Minibinder design against a SnoaL-like protein from Saccharophagus degradans

The starting design was a helical minibinder of 73 residues that lay with its second and third helices against the target, a SnoaL-like domain-containing protein from Saccharophagus degradans. All structures and binding changes described here came from computer predictions of the interface, and none was measured.

Target sequence (possibly one domain of the protein): MKKLVDNIIQLYCEFDHANLDALGDIYHRNIVFVDPVHRLKGLDDLVSYFKSTMQGTSECVFSFSSPIVDGTNACLEWQMHYRHPKLKGGDRLTLDGVSRVQIAGEQGADMRIIYQRDYYDLGAMLYEHIPVLGRVVGSLKNRLAVQ

Starting design: SEFEELERKVNELIEIAQNSNDSDTKMKLLKAIGSLMEDYLNKNDSPEGARELKSFFDKIRIKFAKIIFKILQ

Predicted structure:
Amino acid sequence: MKKLVDNIIQLYCEFDHANLDALGDIYHRNIVFVDPVHRLKGLDDLVSYFKSTMQGTSECVFSFSSPIVDGTNACLEWQMHYRHPKLKGGDRLTLDGVSRVQIAGEQGADMRIIYQRDYYDLGAMLYEHIPVLGRVVGSLKNRLAVQ
Amino acid sequence: SEFEELERKVNELIEIAQNSNDSDTKMKLLKAIGSLMEDYLNKNDSPEGARELKSFFDKIRIKFAKIIFKILQ
């Protein structure tokens, strides 16, 4: 358990340089991965998704708070730092999020993530950083903010 | 109504952006959608106008996100 969590943290701390050939050491072949816009099943689809995410980004790294672990479940609170030339002119962006993971397998080297769901604000990740559109989203938030 | 015309135009531009194979075209369409929404807010400077647009945006924000993911890939 602790070693798998440490390996997850190690993978994501330098995600933009991650060894995607080693994802099978962390993720189960039958992984189900969910985020606000995706539902992926199987390790091959997850590898493809991670590769396409890295292809366009110039920086993508995570820092983690202390993990919350209960049995075969863990919640990994993180902050992601990322850059993409099409988002806010390539500025370094920060996103807060949580990964809920379920772990399968026997103790030690057999343990793998079989389920992961990432929770984060989709606007803060993406559309708030698109020219013009992001300004509109900001204006809506300001006009509808409660005192 | 002015809002119904905005919805129609924005939904049309979303469909075009979804079907485009060109990231620069997708980006231009997202900016155009933003301009239409911004023009609406400037003309309808009231809490009701903002709530109306927010409700519409919430219905389509996943479509925006999917288009943006394709731009970034």
């Amino acid at each position: 358990m602790k070693k798998l969590v440490d390996n997850i943290i190690q993978l994501y701390c330098e995600f933009d340089h991650a060894n995607l050939d080693a994802l099978g050491d962390i993720y189960h072949r039958n992984i189900v991965f969910v985020d606000p816009v995706h539902r992926l099943k199987g390790l091959d689809d997850l590898v493809s998704y991670f590769k396409s995410t890295m292809q366009g980004t110039s920086e993508c790294v995570f820092s983690f708070s202390s993990p919350i672990v209960d049995g075969t479940n863990a919640c990994l609170e993180w902050q992601m730092h990322y850059r993409h030339p099409k988002l806010k002119g390539g500025d370094r962006l920060t996103l807060d999020g949580v990964s809920r993971v379920q772990i399968a397998g026997e103790q030690g080297a057999d343990m793998r993530i079989i389920y992961q769901r990432d929770y984060y604000d989709l606007g803060a990740m993406l559309y708030e950083h698109i020219p013009v559109l992001g300004r509109v989203v900001g204006s809506l938030k300001n006009r509808l903010a409660v005192q | 109504s002015e809002f119904e015309e905005l919805e129609r135009k924005v939904n049309e531009l979303i469909e075009i952006a979804q079907n485009s194979n060109d990231s620069d075209t997708k980006m231009k369409l997202l900016k155009a959608i933003g301009s239409l929404m911004e023009d609406y807010l400037n003309k309808n400077d009231s809490p009701e106008g903002a709530r109306e647009l927010k409700s519409f945006f919430d219905k389509i924000r996943i479509k925006f996100a999917k288009i943006i993911f394709k731009i970034l890939q």

The binder covered a largely hydrophobic stretch of the target from Leu122 to Leu144, made of helices and a loop spanning Ile130 to Val132. Its C-terminal end reached the target's Val37, His38, His84 and Leu87. Salt bridges joined the binder's Asp24, Glu38 and Asp45 to the target's Lys86, Arg135 and Arg143, respectively. Each step mutated the baseline, meaning the best design so far, and was compared with it.

Step 1. Ser35, in the binder's second helix, was changed to Met. The serine had only grazed the target's Val132. Predicted binding was essentially unchanged, and the baseline stayed. Methionine did settle against Val132, but this added hydrophobic contact apparently counted for little.

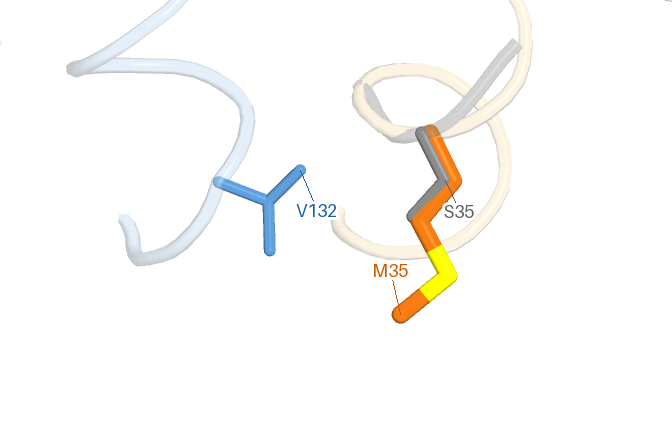
Ser35 to Met beside the target's Val132, with the old side chain in gray, the new one in orange and target residues in blue. Only one of the repeated predictions is pictured each time, with dashes for its possible hydrogen bonds; a bond that most other predictions lack is treated as absent in the text.

Step 2. Glu38 to Phe in the second helix was paired with Lys54 to Ile in the third. Besides its salt bridge to the target's Arg135, the glutamate had touched Val136, while the lysine had lain against the target's Leu144. The result was a poorer predicted binder and was dropped. Phe38 rested on Arg135 and Val136 without the charge pairing, Ile54 met Leu140 and Leu144, and the binder's Ala50 lost Leu144. Making both sites hydrophobic did not help, though neither mutation could be blamed separately.

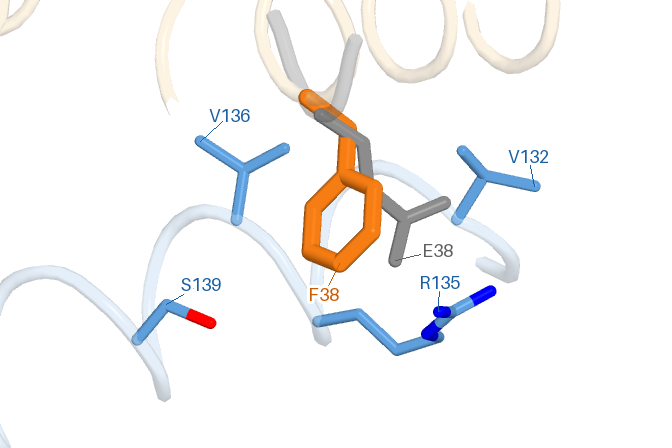
Glu38 to Phe, with the target's Val132, Arg135, Val136 and Ser139.

Step 3. The same positions, facing the target's Arg135, Val136 and Leu144, were mutated again: Glu38 to Pro and Lys54 to Arg. The modelled interface deteriorated sharply, and the pair was discarded. Arg54 still met Leu144, but Pro38 kept only Val136. The binder's Asp24 also lost the target's Lys86, and Ala50 lost Arg143. Proline cannot donate a backbone hydrogen bond, so a distorted second helix was a plausible cause, although the arginine may have contributed.

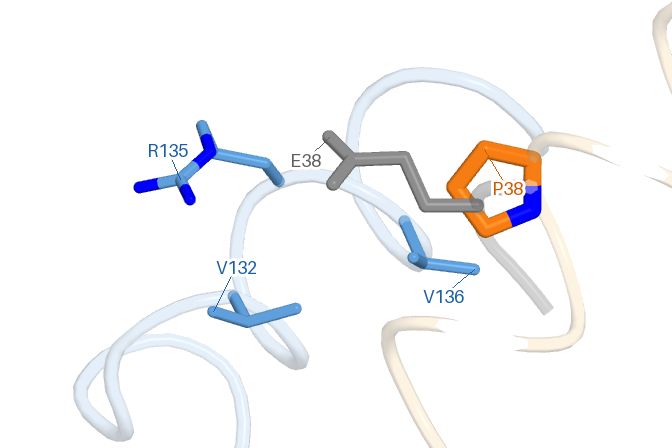
Glu38 to Pro, with the target's Val132, Arg135 and Val136.

Step 4. Ile62, which sat in the third helix against the target's Val37, was shortened to Val. The design was predicted to bind about as well as the baseline, which was retained. Valine left Val37 and only brushed the target's Pro36 and Leu122, while the binder's Glu38 lay closer against Arg135. The isoleucine's contact therefore seemed dispensable.

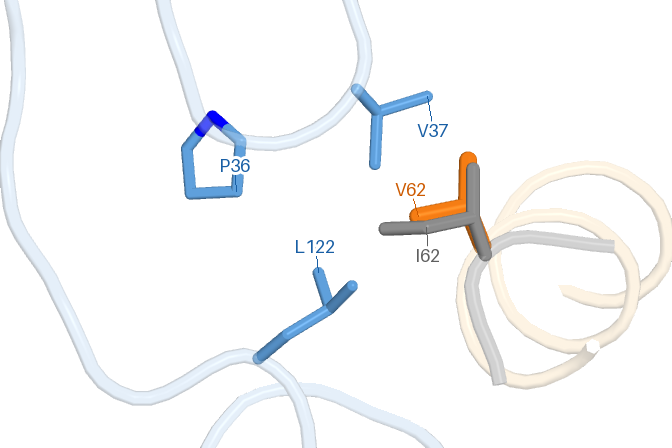
Ile62 to Val, with the target's Pro36, Val37 and Leu122.

Step 5. Leu53 to His replaced a third-helix side chain that had rested on the target's Leu140. This design was predicted to bind much more weakly and was set aside. Histidine found no stable partner on the target. The binder's Phe57 picked up Leu140, and Arg61 and Ala65 formed new contacts with Tyr127, but Asp24, Lys31 and Glu38 lost the target's Lys86, Pro131 and Val136, respectively. A polar ring probably suited this hydrophobic spot badly and shifted the binder's seating.

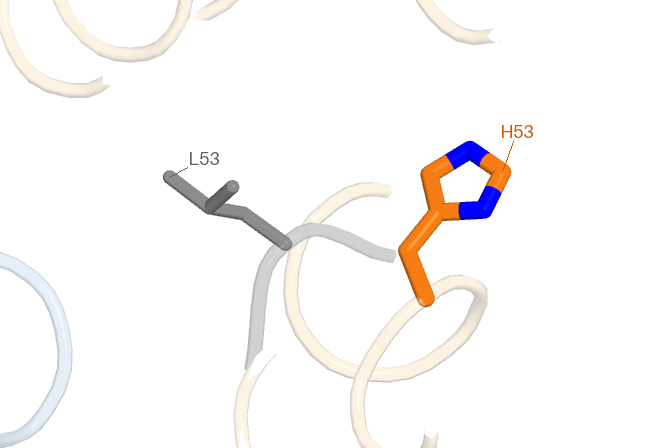
Leu53 to His, with the old binder laid onto the new pose and no target residue near enough to be drawn.

Step 6. Glu38 to Tyr was combined with Phe69 to Leu, late in the third helix. The glutamate had engaged the target's Arg135 and Val136, and the phenylalanine its Val37, His38 and Leu126. The modelled interface neither improved nor deteriorated, so the baseline stood. Tyr38 lay against both of the glutamate's partners, Leu69 kept only Leu126, and the binder's Gln73 left the target's Ser52. Unless the mutations offset each other, neither the salt bridge at 38 nor the ring at 69 was essential.

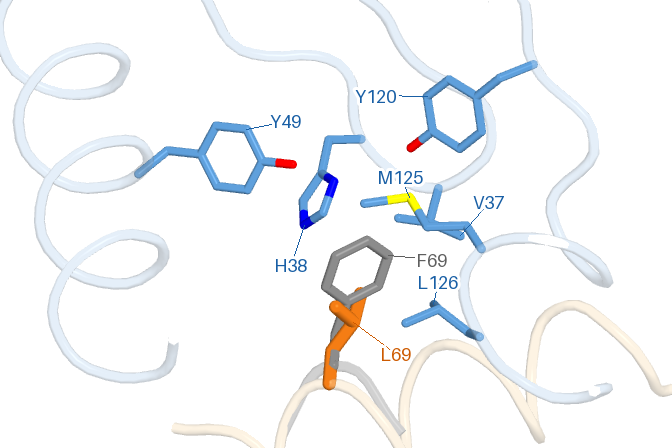
Phe69 to Leu, with the target's Val37, His38, Tyr49, Tyr120, Met125 and Leu126.

Step 7. Pro47, at the start of the third helix and in only faint contact with the target's Leu144, became Glu. Predicted binding held level, and the mutation was not kept. Glutamate reached Gln147, the target's last residue, in a contact that was probably too peripheral to matter.

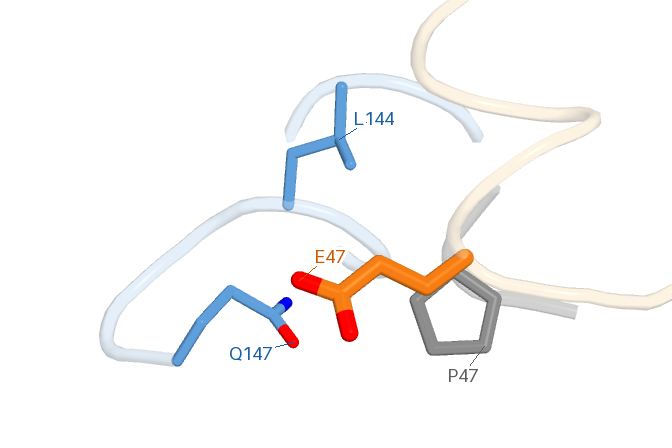
Pro47 to Glu, with the target's Leu144 and Gln147.

Step 8. Arg61, midway along the third helix and leaning on the target's Tyr127, was mutated to Trp. This gave a far poorer predicted binder, which was discarded. Tryptophan itself touched Pro36, Leu122 and Tyr127 and made a backbone hydrogen bond with Tyr127, and the binder's Phe64 and Ala65 also gained contacts. However, Asp24, Glu38 and Phe57 came away from the target's Lys86, Val136 and Val137, respectively. The bulky ring may have won its local contacts by tilting the rest of the binder out of place.

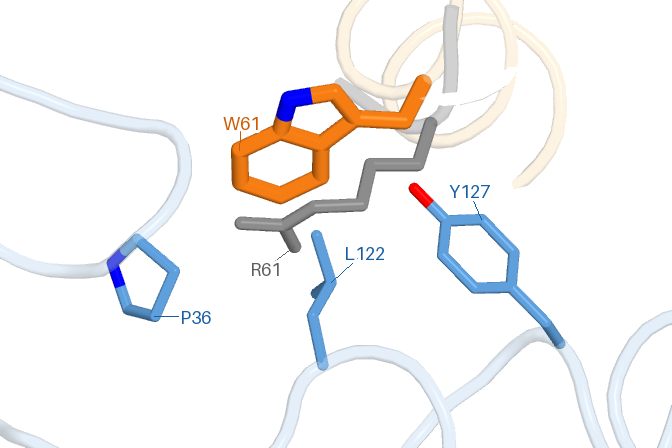
Arg61 to Trp, with the target's Pro36, Leu122 and Tyr127.

Step 9. Ala50 to Leu enlarged a residue early in the third helix that had touched the target's Arg143 and Leu144. The design was predicted to bind neither more tightly nor more weakly, leaving the baseline in place. Leucine kept the same partners, suggesting that there was room here but little to gain by filling it.

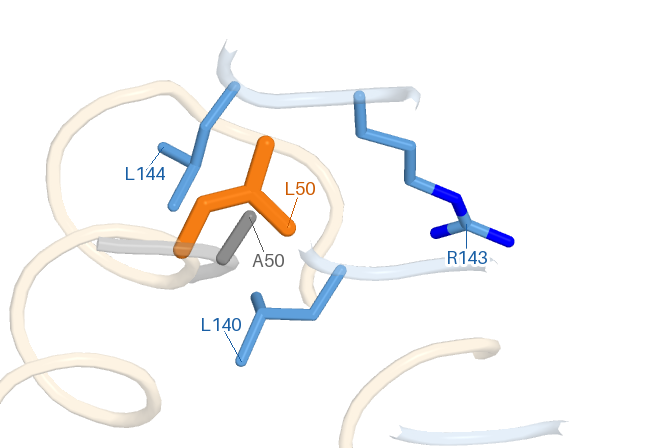
Ala50 to Leu, with the target's Leu140, Arg143 and Leu144.

Step 10. Asn42 to Lys in the second helix came together with Ile68 to Thr in the third. The asparagine had just skimmed the target's Arg143, whereas the isoleucine had nestled among its Leu126, Tyr127 and Ile130. The modelled interface deteriorated greatly, and both mutations were dropped. Lys42 had no lasting target contact. Thr68 lost Tyr127, which the binder's Phe64 and Ala65 now touched, and the salt bridge from Asp24 to the target's Lys86 disappeared. A smaller, polar residue in a hydrophobic cluster could explain the loss, as could a new positive charge near Arg143.

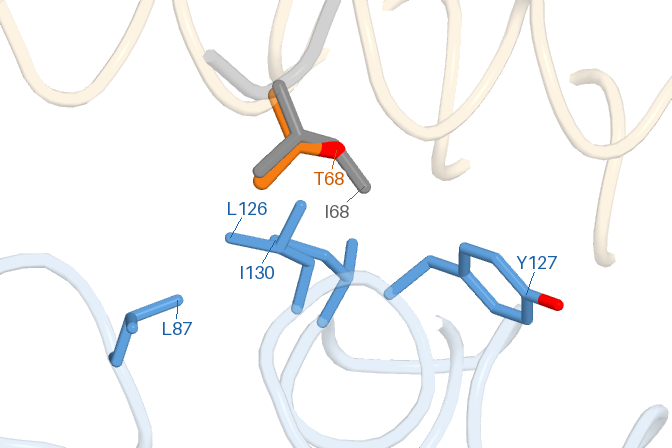
Ile68 to Thr, with the target's Leu87, Leu126, Tyr127 and Ile130.

Step 11. Lys31, in the second helix, had lain against the target's Pro131 and was changed to Ile. The mutant was predicted to bind more tightly and became the baseline. Isoleucine kept Pro131 and added the neighboring Val132. These nonpolar loop residues offer nothing to a charged amine, so a compact, branched hydrocarbon probably matched them better.

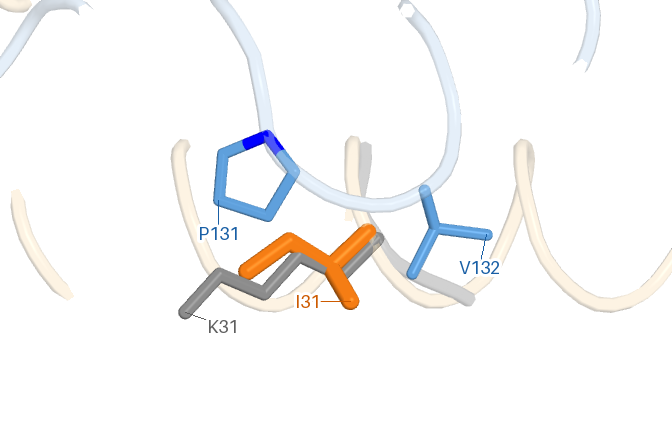
Lys31 to Ile, with the target's Pro131 and Val132.

Step 12. On the baseline carrying Ile31, Met37 to Pro was paired with Leu53 to Met. The old residues had rested on the target's Val136 and Leu140, respectively. The design was predicted to bind more weakly and was not adopted. Met53 retained Leu140, but Pro37 hardly reached Val136. The binder's Phe57 traded Tyr127 for Leu133 and Val136, and Asp45 lost its salt bridge to Arg143, which instead made a backbone hydrogen bond with the binder's Asn44. Proline within the second helix was the likelier cause, though it was not tested alone.

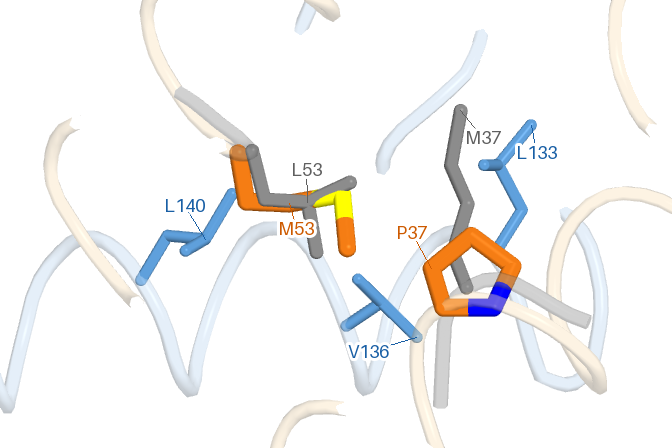
Leu53 to Met and Met37 to Pro, with the target's Leu133, Val136 and Leu140.

Step 13. Both mutations here fell in the third helix: Phe64 to Leu and Phe69 to Met. Phe64 had touched the target's Leu133, and Phe69 its Val37, His38 and Leu126. The modelled interface improved, and the pair joined Ile31 in a new baseline. Both replacements kept the same partners, so the contacts did not explain the gain. Flexible aliphatic chains may have fitted more comfortably than rings, and methionine retained the Val37 and His38 contacts that leucine had lost in step 6. The credit belonged to the pair.

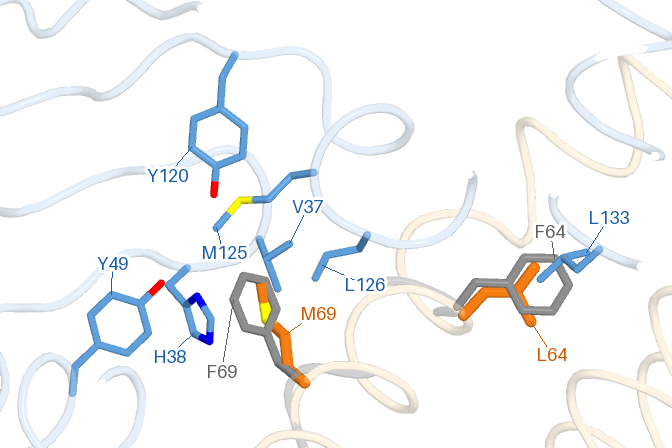
Phe69 to Met and Phe64 to Leu, with the target's Val37, His38, Tyr49, Tyr120, Met125, Leu126 and Leu133.

Step 14. Glu38 to Gln and Leu41 to Asn put amides into the second helix. Glu38 had paired with the target's Arg135 and touched Val136, and Leu41 had lain against its Leu140 and Arg143. There was no clear change in predicted binding, so the baseline stayed. Gln38 touched Val132 and Val136, while Asn41 hydrogen-bonded to Ser139 and Arg143. The binder's Asn44, Asp45 and Ser46 added backbone hydrogen bonds with Arg143. This polar network may have roughly compensated for the lost salt bridge and hydrophobic contact.

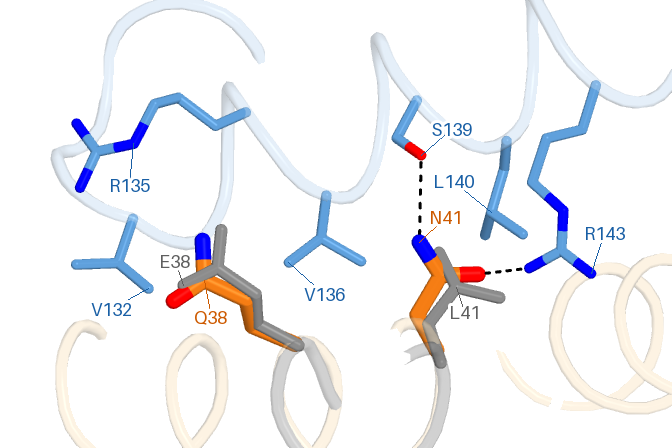
Leu41 to Asn and Glu38 to Gln, with the target's Val132, Arg135, Val136, Ser139, Leu140 and Arg143.

Step 15. Ala50, next to the target's Arg143 and Leu144, was changed to Pro. The result was an equally good predicted binder and was not carried forward. Proline kept both partners, as leucine had. It was probably tolerated because it sat near the start of its helix, where the missing backbone hydrogen bond costs less.

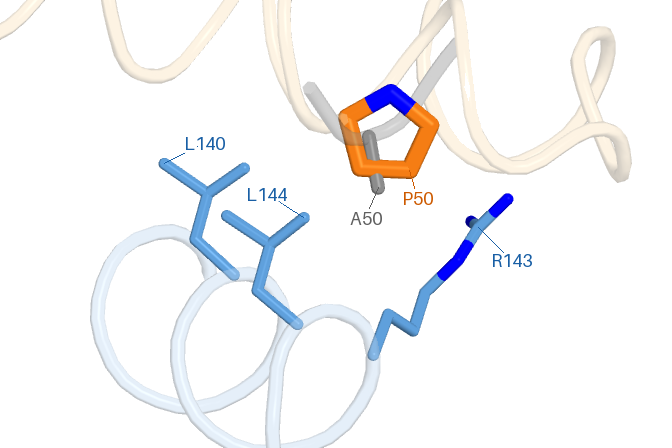
Ala50 to Pro, with the target's Leu140, Arg143 and Leu144.

Step 16. Leu41 to Ile was combined with Phe57 to Leu in the third helix. Leu41 had touched the target's Leu140 and Arg143, and Phe57 its Tyr127 and Val137. The modelled interface came out about even with the baseline, which remained. Both new residues kept those partners, although the binder's Leu64 lost Leu133 and Gln73 lost Ser52. An aliphatic side chain seemed able to stand in for the ring at 57.

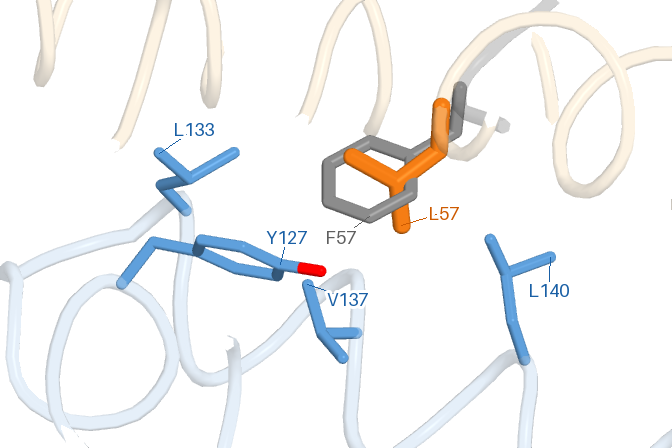
Phe57 to Leu, with the target's Tyr127, Leu133, Val137 and Leu140.

Step 17. Leu41 to Ile was tried alone, again replacing the leucine that met the target's Leu140 and Arg143. Predicted binding hardly moved, and the baseline was kept. Isoleucine held only Arg143 this time. As with asparagine in step 14, contact between this position and Leu140 appeared to be optional.

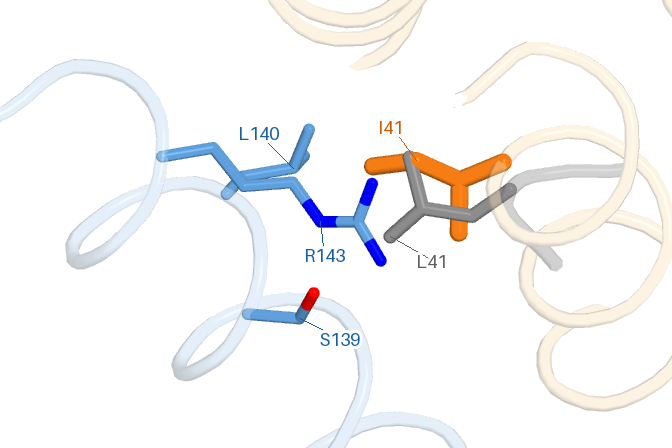
Leu41 to Ile, with the target's Ser139, Leu140 and Arg143.

The best design was the baseline from step 13, carrying Lys31 to Ile, Phe64 to Leu and Phe69 to Met. It was a better predicted binder than the starting design, and its interface was modelled with confidence.

Final design: SEFEELERKVNELIEIAQNSNDSDTKMKLLIAIGSLMEDYLNKNDSPEGARELKSFFDKIRIKLAKIIMKILQ

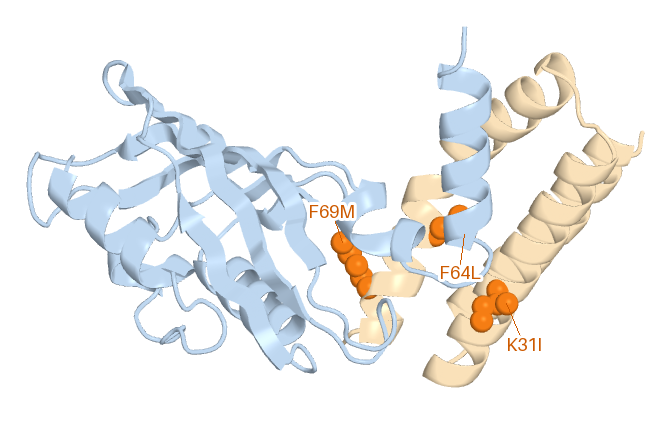
The whole final complex, with the target in pale blue, the binder in pale orange and the side chains that differ from the start as orange spheres.

Against this target, the predictions favored well-fitted hydrophobic side chains along the stretch from Leu122 to Leu144. The clearest single gain came from isoleucine at binder position 31, against the target's Pro131 and Val132. Leucine at 64, facing Leu133, and methionine at 69, facing Val37, His38 and Leu126, were favored as a pair. The predictions also supported keeping the binder's Leu53 on Leu140 and, on evidence from double mutants only, Ile68 among Leu126, Tyr127 and Ile130 and Met37 on Val136. Position 57 accepted Phe or Leu against Tyr127 and Val137.

The binder's Glu38 and Asp45 kept their salt bridges to the target's Arg135 and Arg143, although uncharged Tyr or Gln at 38 was tolerated in combination with other mutations. Asp24's bridge to the target's Lys86 vanished in every large setback but was also absent from the best design, so it did not appear to be required. Binder positions 35, 41, 47, 50 and 62 accepted the substitutions tried without a predicted gain.

The predictions argued against histidine at 53 and tryptophan at 61 and, less cleanly, against proline within the second helix, Phe38 with Ile54, and Lys42 with Thr68. They favored new contacts only when the rest of the binder stayed seated, and even then an added contact did not guarantee a gain.